# Mutating a nanobody against a mycobacterial oxidase-domain protein

The starting design was a 113-residue nanobody against a pyridoxamine 5'-phosphate oxidase putative domain-containing protein from Mycobacteriaceae. Every structure and outcome here reflects a computed view of the interface, not a laboratory measurement.

Target: MTRSSSPPSRGDVQVDSLADARAFTLSDEEVAQLLAEQFECTFCWTNRAGDPVALTEAFIHAEGAIWLCAEESRVRVKAIMRDPRSCVVISSMGTSMGHSKSVSFKGISEVVRERERILWFLAEIARRYDPHDEQAQQAHARAADHPGRVVIKFVPTVRTNAFDGHRARRRRAG

Starting nanobody, numbered sequentially rather than by an antibody scheme: QVQLQESGGGLVQPGGSLRLSCAASGTIVFMVVMGWYRQAPGKERELVASITPGGRTNYAESVEGRFTISRDNVKNTLYLQMNSLKPEDTAMYYCRDEDEDSWGQGTQVTVSS

The two are predicted to dock like this:
């Protein structure tokens, strides 16, 4: 859903803000850096009972989407097919950006079963974890290429938070 | 069909060391959070250590500074290095893919003089 009657600051992805919250907001460049550097995200979905459920897992950011992996029989695969509304949170912990930064999105997930996309994802993840060891990359790809392997494409629609906790603490120091 | 096979347990004296291994198939040890759990007789299973896809680790207070979780991505294997072992560490140890509902057989660690 990309329709909005007010002019958004970022095309389809709405930014939540308050006057004080803007002072703590990551720039577009900081968000892009975080998406490029971080290896893992928290992926959130709704279970059959309506409860929020989350898992930390590896991701690839590409083509404006966040790509995840799962074995097809997993609960989260069935859950997003039932209700594709999802949330992704990405934090700066463990990156060169230091700690206390994060970005979160609401969005729509779909299960991707096309063989070429699955192989692409497995190659990207393998290269990212073992960029200098082609043999290791091939071993990863073979091990991960399970018959039930699927990819999840998460397309962000709303950026609900893009926050730098360090700047927030400075403003409230006292 | 995730298969996790723990090994490396045994009998050791207090102050000793052991290294546990968990060979994985059907899951990939760096794509999801992996963890080591333990269960002493008559107690609930408890988290001992975990490692995230990005390599961040978390430890139970009782083992921090003594145990180290790690993984070998090529072998698709999770490890727990246990140093300065205490009788309180006696338990059955299990590895777990945090996305998985089942448990393996575990490996027994017994710390006694």
């Amino acid at each position: 859903m990309t329709r909005s009657s007010s002019p958004p600051s970022r095309g389809d992805v709405q930014v939540d803000s308050l006057a004080d919250a803007r002072a703590f907001t990551l720039s577009d460049e900081e968000v892009a850096q975080l998406l490029a550097e971080q290896f893992e995200c928290t992926f959130c979905w709704t279970n059959r009972a309506g409860d929020p459920v989350a898992l930390t897992e590896a991701f690839i950011h590409a083509e404006g989407a966040i790509w995840l992996c799962a074995e097809e029989s997993r609960v989260r695969v069935k859950a997003i097919m039932r209700d594709p509304r999802s949330c992704v949170v990405i934090s700066s912990m463990g990156t060169s950006m230091g700690h206390s930064k994060s970005v979160s999105f609401k969005g729509i997930s779909e299960v991707v079963r096309e063989r070429e996309r699955i192989l692409w994802f497995l190659a990207e993840i393998a290269r990212r974890y073992d960029p200098h060891d082609e043999q290791a990359q091939q071993a990863h790809a073979r091990a991960a290429d399970h018959p039930g392997r699927v990819v999840i494409k998460f397309v962000p629609t709303v950026r609900t938070n893009a926050f730098d906790g360090h700047r927030a603490r400075r403003r409230r120091a006292g | 069909q995730v298969q996790l096979q723990e090994s490396g347990g045994g009998l050791v004296q207090p102050g000793g060391s052991l290294r546990l291994s968990c060979a994985a198939s059907g899951t990939i040890v760096f794509m999801v959070v992996m963890g080591w759990y333990r269960q002493a007789p008559g107690k609930e299973r408890e988290l001992v250590a975990s490692i995230t896809p990005g390599g961040r680790t978390n430890y139970a207070e009782s083992v921090e500074g003594r145990f180290t979780i790690s993984r070998d991505n090529v072998k698709n294997t999770l490890y727990l290095q246990m140093n300065s072992l205490k009788p309180e560490d006696t338990a059955m140890y299990y590895c777990r893919d945090e996305d998985e509902d089942s448990w393996g057989q575990g490996t027994q660690v017994t710390v006694s003089s």

In CDR1, I28 and F30 lay against target helices bearing I125, Y129, H140 and A144, while M31 paired backbones with the target's strand residue A58. In CDR2, T52, P53, G54 and R56 gathered around target E40. In CDR3, the acidic D97, D99 and E100 formed salt bridges with target R74.

1. Mutant F30->G, in CDR1, behaved in the prediction as a binder about equivalent to the start, which remained the running best. Removing the ring gave up packing against target I125, Y129 and H140 but preserved the backbone hydrogen bond to Y129. The ring apparently offered little net benefit.

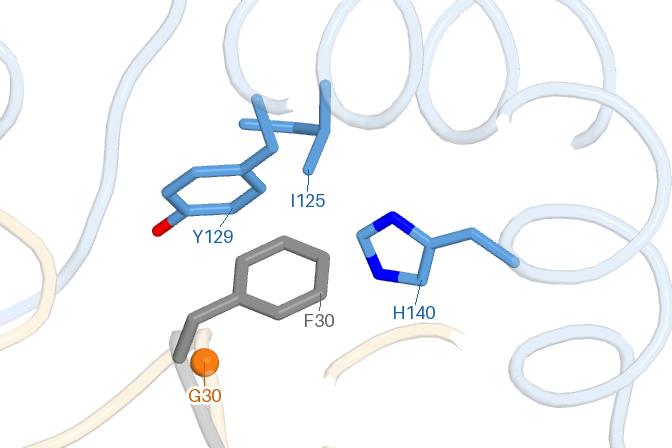
F30->G beside target I125, Y129 and H140, with the old side chain gray, the new residue orange and target residues blue. These views use one predicted model apiece and draw its polar contacts as dashes; only those that persist from model to model count as bonds in the text.

2. D99->N, in CDR3, was expected to improve binding, and became the running best. Aspartate had touched target L55 and formed salt bridges with R74 and R76. Asparagine instead hydrogen-bonded to the backbone of target T56, while its own backbone bonded to R76. An amide can donate a hydrogen bond where a carboxylate cannot, which may have suited this strand.

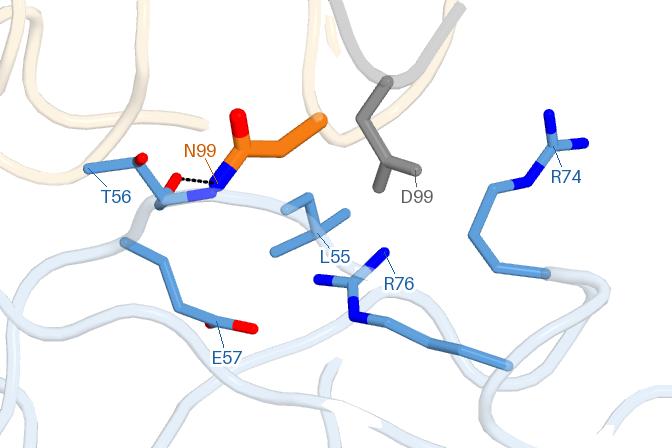
D99->N with target L55, T56, R74 and R76.

3. Predicted affinity following F30->G, now alongside N99, turned out higher, and both mutations were carried forward. In this background the ring had rested only on target Y129. Glycine kept the backbone bond there, while binder I28 reached target I125 and binder M31 reached target L122. Removing bulk perhaps let these neighbors settle in. The same mutation could thus fare differently in different backgrounds.

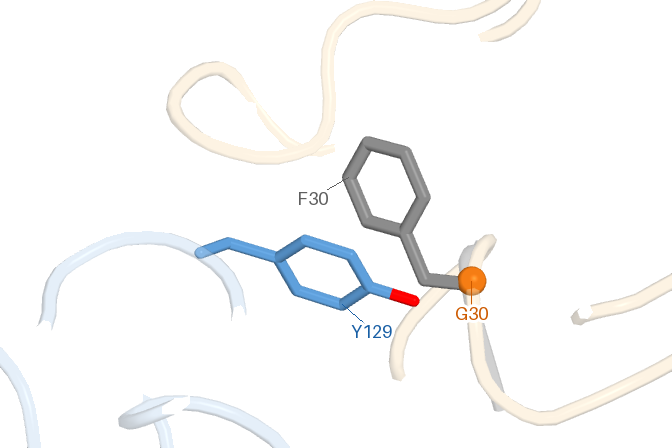
F30->G beside target Y129.

4. Mutant G54->N, in CDR2, was modelled as a severely compromised binder. Asparagine retained the backbone bond to target E40 and added hydrogen bonds to Q38 and the M93 backbone. However, binder I28 and M31 lost their respective contacts with target I125 and L122, suggesting that the added side chain disturbed CDR1's seating.

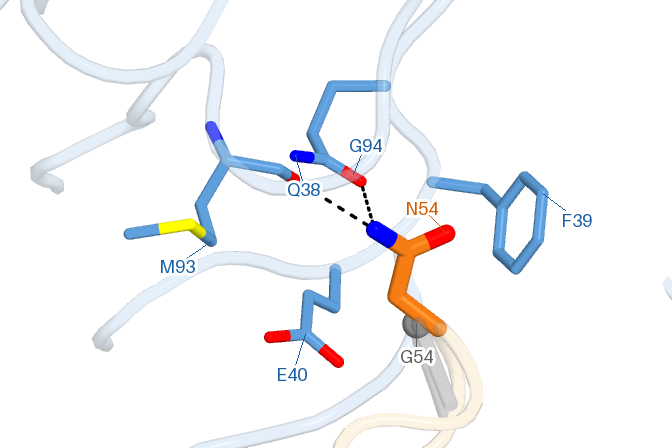
G54->N among target Q38, E40 and M93.

5. M31->I, in CDR1, was expected to weaken binding. Methionine had reached target C69, L122 and I125. Isoleucine kept I125 and the backbone pairing with A58, and leaned on A58 too, but lost C69 and L122. A shorter, branched chain probably could not extend as far.

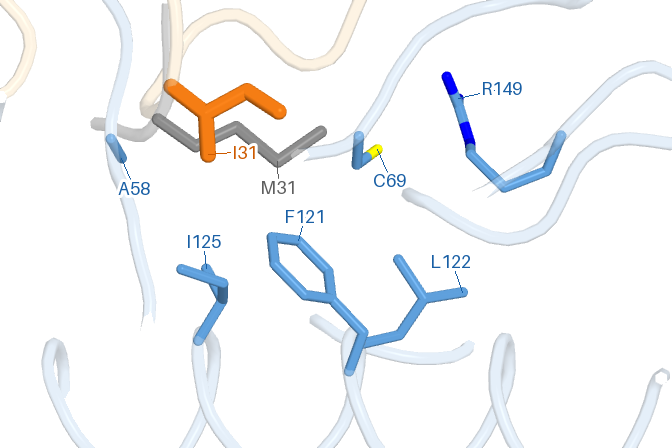
M31->I with target A58, C69, L122 and I125.

6. Computed affinity following T52->R, in CDR2, turned out lower. Threonine's hydrogen bond to target E40 gave way to packing and a salt bridge, while CDR1 lost some helix contacts. The charges were complementary, but arginine may have been too large for the position.

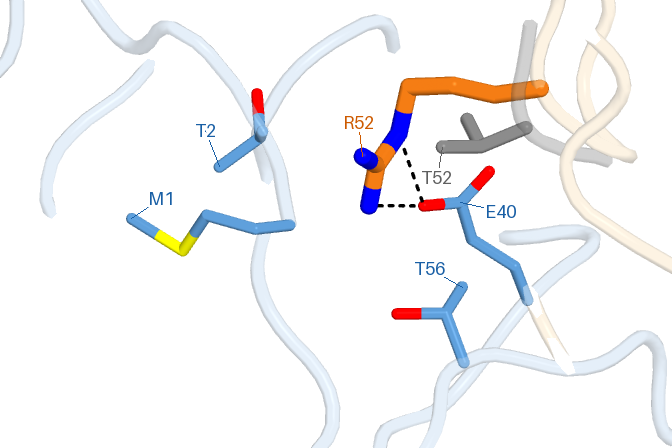
T52->R near target E40 and T56.

7. Mutant E100->W, in CDR3, was predicted to be a much poorer binder. Glutamate had lain against target A70 and E71, bonded to the E71 backbone and formed a salt bridge with R76. Tryptophan merely grazed target R74. A bulky, neutral ring seemed unable to replace that polar anchor.

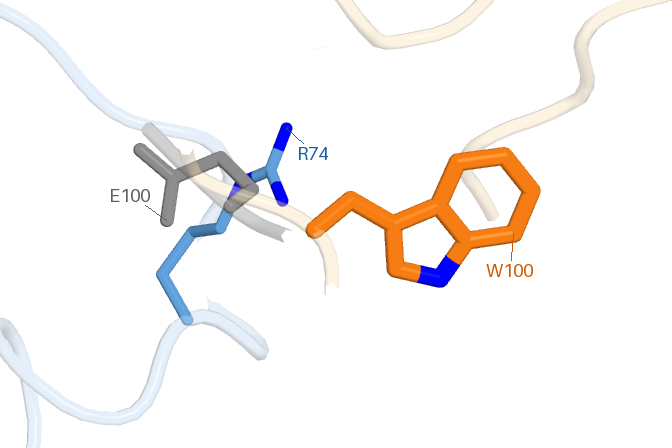
E100->W near target R74, with the old binder laid onto the new pose.

8. G26->D, in CDR1, was expected to weaken binding greatly. Aspartate kept the backbone bond to target R149 and gained a salt bridge with R74, but lost the backbone pairing with A143 and sat close to the target's negatively charged E71. Repulsion and the lost pairing plausibly outweighed the new attraction.

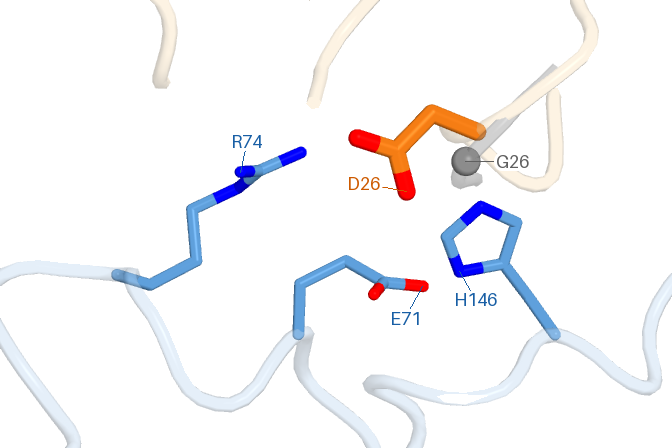
G26->D with target E71, R74 and H146, the old binder overlaid on the new pose.

9. Modelled affinity following G30->A turned out lower. Alanine kept the backbone bond to target Y129 and added packing there, while binder I28 picked up target H140. These gains did not explain the decline, although both contacts had also been present just before F30 was removed.

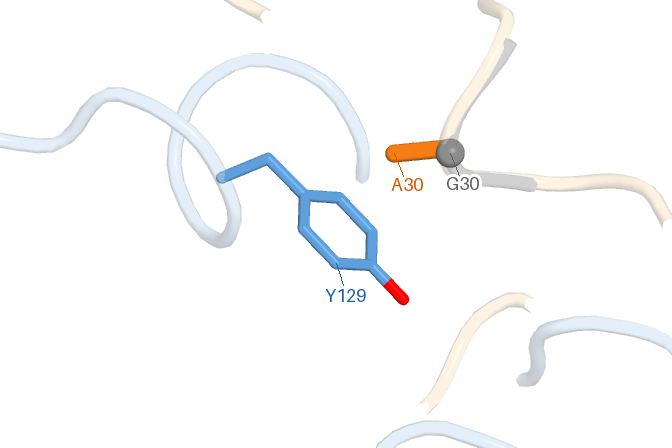
G30->A beside target Y129.

10. Mutant I28->V, in CDR1, behaved computationally as a far weaker binder. Isoleucine had spanned target L122, I125 and A144, whereas valine touched H140 and A144. Binder M31 also lost target L122. A side chain just one carbon shorter apparently could not reach across this hydrophobic patch.

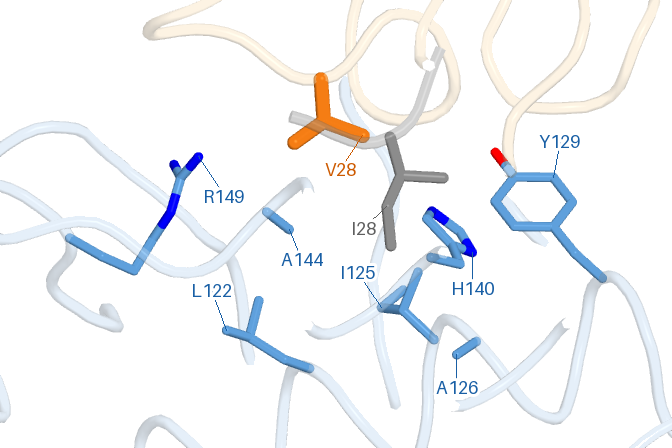
I28->V among target L122, I125, H140 and A144.

11. G30->S was expected to reduce binding. Serine retained the backbone bond to target Y129, rested against that residue and hydrogen-bonded to H140. Meanwhile, binder G26 lost its pairing with target A143, and binder I28 lost target I125. As with alanine and phenylalanine, a side chain here seemed a liability once N99 was present.

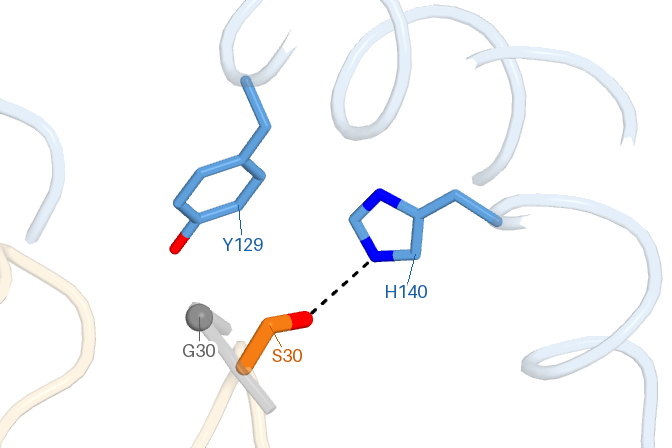
G30->S with target Y129 and H140.

12. Predicted affinity following I28->L came out lower. Leucine kept target A144 but exchanged L122 and I125 for Y129 and H140. Since leucine and isoleucine are the same size, the branching pattern probably mattered as well as the length that valine lacked.

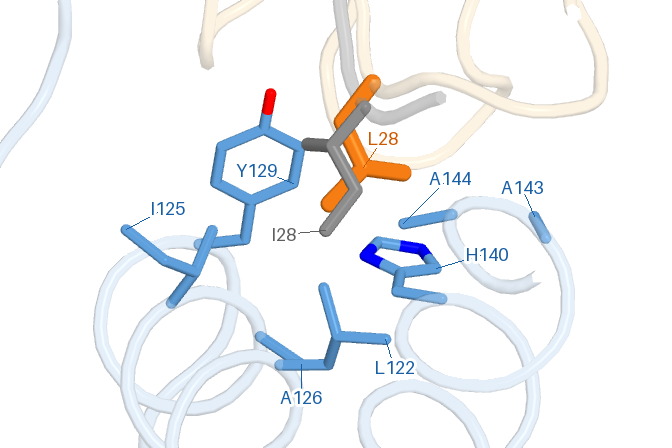
I28->L among target L122, I125, Y129, H140 and A144.

13. Mutant G54->T was modelled as a greatly impaired binder. Threonine kept the backbone bond to target E40, added another hydrogen bond to it and pressed against F39 and E40. Yet binder G26 lost its bonds to target A143 and R149. Like asparagine, threonine seemed to gain local contacts at the expense of distant ones.

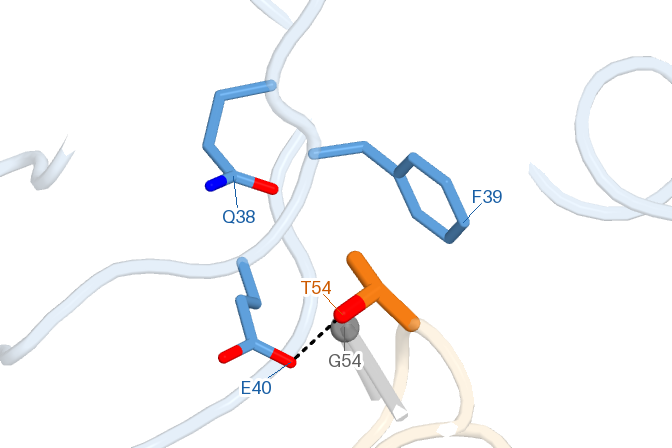
G54->T beside target Q38, F39 and E40.

14. N99->L was expected to weaken binding sharply. Leucine lay against target L55, E57 and R76, but the hydrogen bonds to the T56 backbone and R76 disappeared. This suggested that asparagine's advantage over aspartate came from its hydrogen bonding, beyond simply removing a charge.

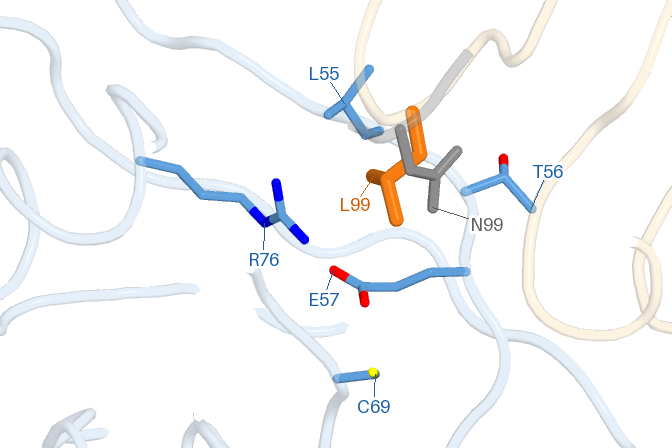
N99->L with target L55, T56, E57 and R76.

15. Computed affinity following D101->T, in CDR3, turned out far lower. Aspartate had only brushed target R74, and threonine made no consistent contact, so direct interactions did not explain the size of the drop. CDR1 lost backbone pairing and some helix packing, hinting at an indirect effect on loop shape or pose.

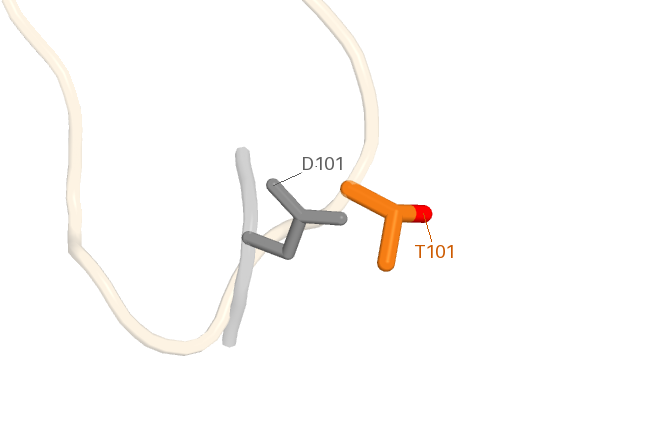
D101->T with the old binder laid onto the new pose and no target residue near enough to draw.

The best design overall was the third mutant, which carried F30->G and D99->N. It was predicted to bind better than the start, with a confidently modelled interface.

Final nanobody: QVQLQESGGGLVQPGGSLRLSCAASGTIVGMVVMGWYRQAPGKERELVASITPGGRTNYAESVEGRFTISRDNVKNTLYLQMNSLKPEDTAMYYCRDENEDSWGQGTQVTVSS

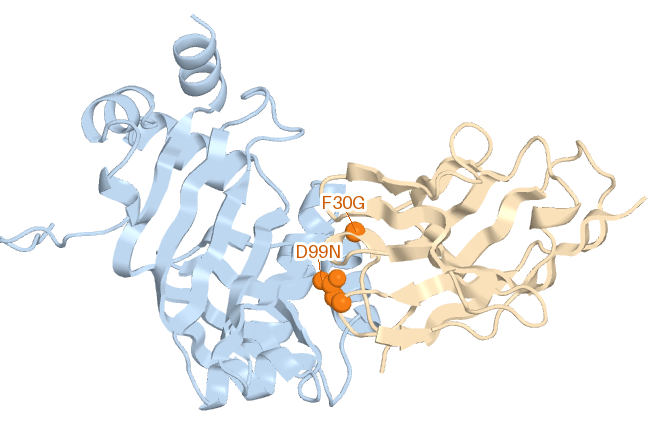
The whole final complex, with the target pale blue, the binder pale orange and side chains that differ from the start as orange spheres.

Against this target, the predictions favored a closely fitted hydrophobic CDR1: isoleucine at binder position 28 for target L122, I125 and A144, and methionine at 31 for target C69, L122 and I125. They favored glycine, bonding through its backbone, at binder positions 26 and 54, and at 30 once N99 was present. The polar sites called for a small hydrogen-bonding threonine at 52 facing target E40, an amide at 99 for the target's T56 backbone, and a carboxylate at 100 for target R76. Binder D101 was worth keeping despite its scant contact.

The predictions disfavored side chains at those glycines, shorter or rebranched chains at 28 and 31, arginine at 52, and hydrophobic replacements at 99 and 100. Extra local contacts were a poor guide, since they often came with a loss of CDR1 packing against the target's helices.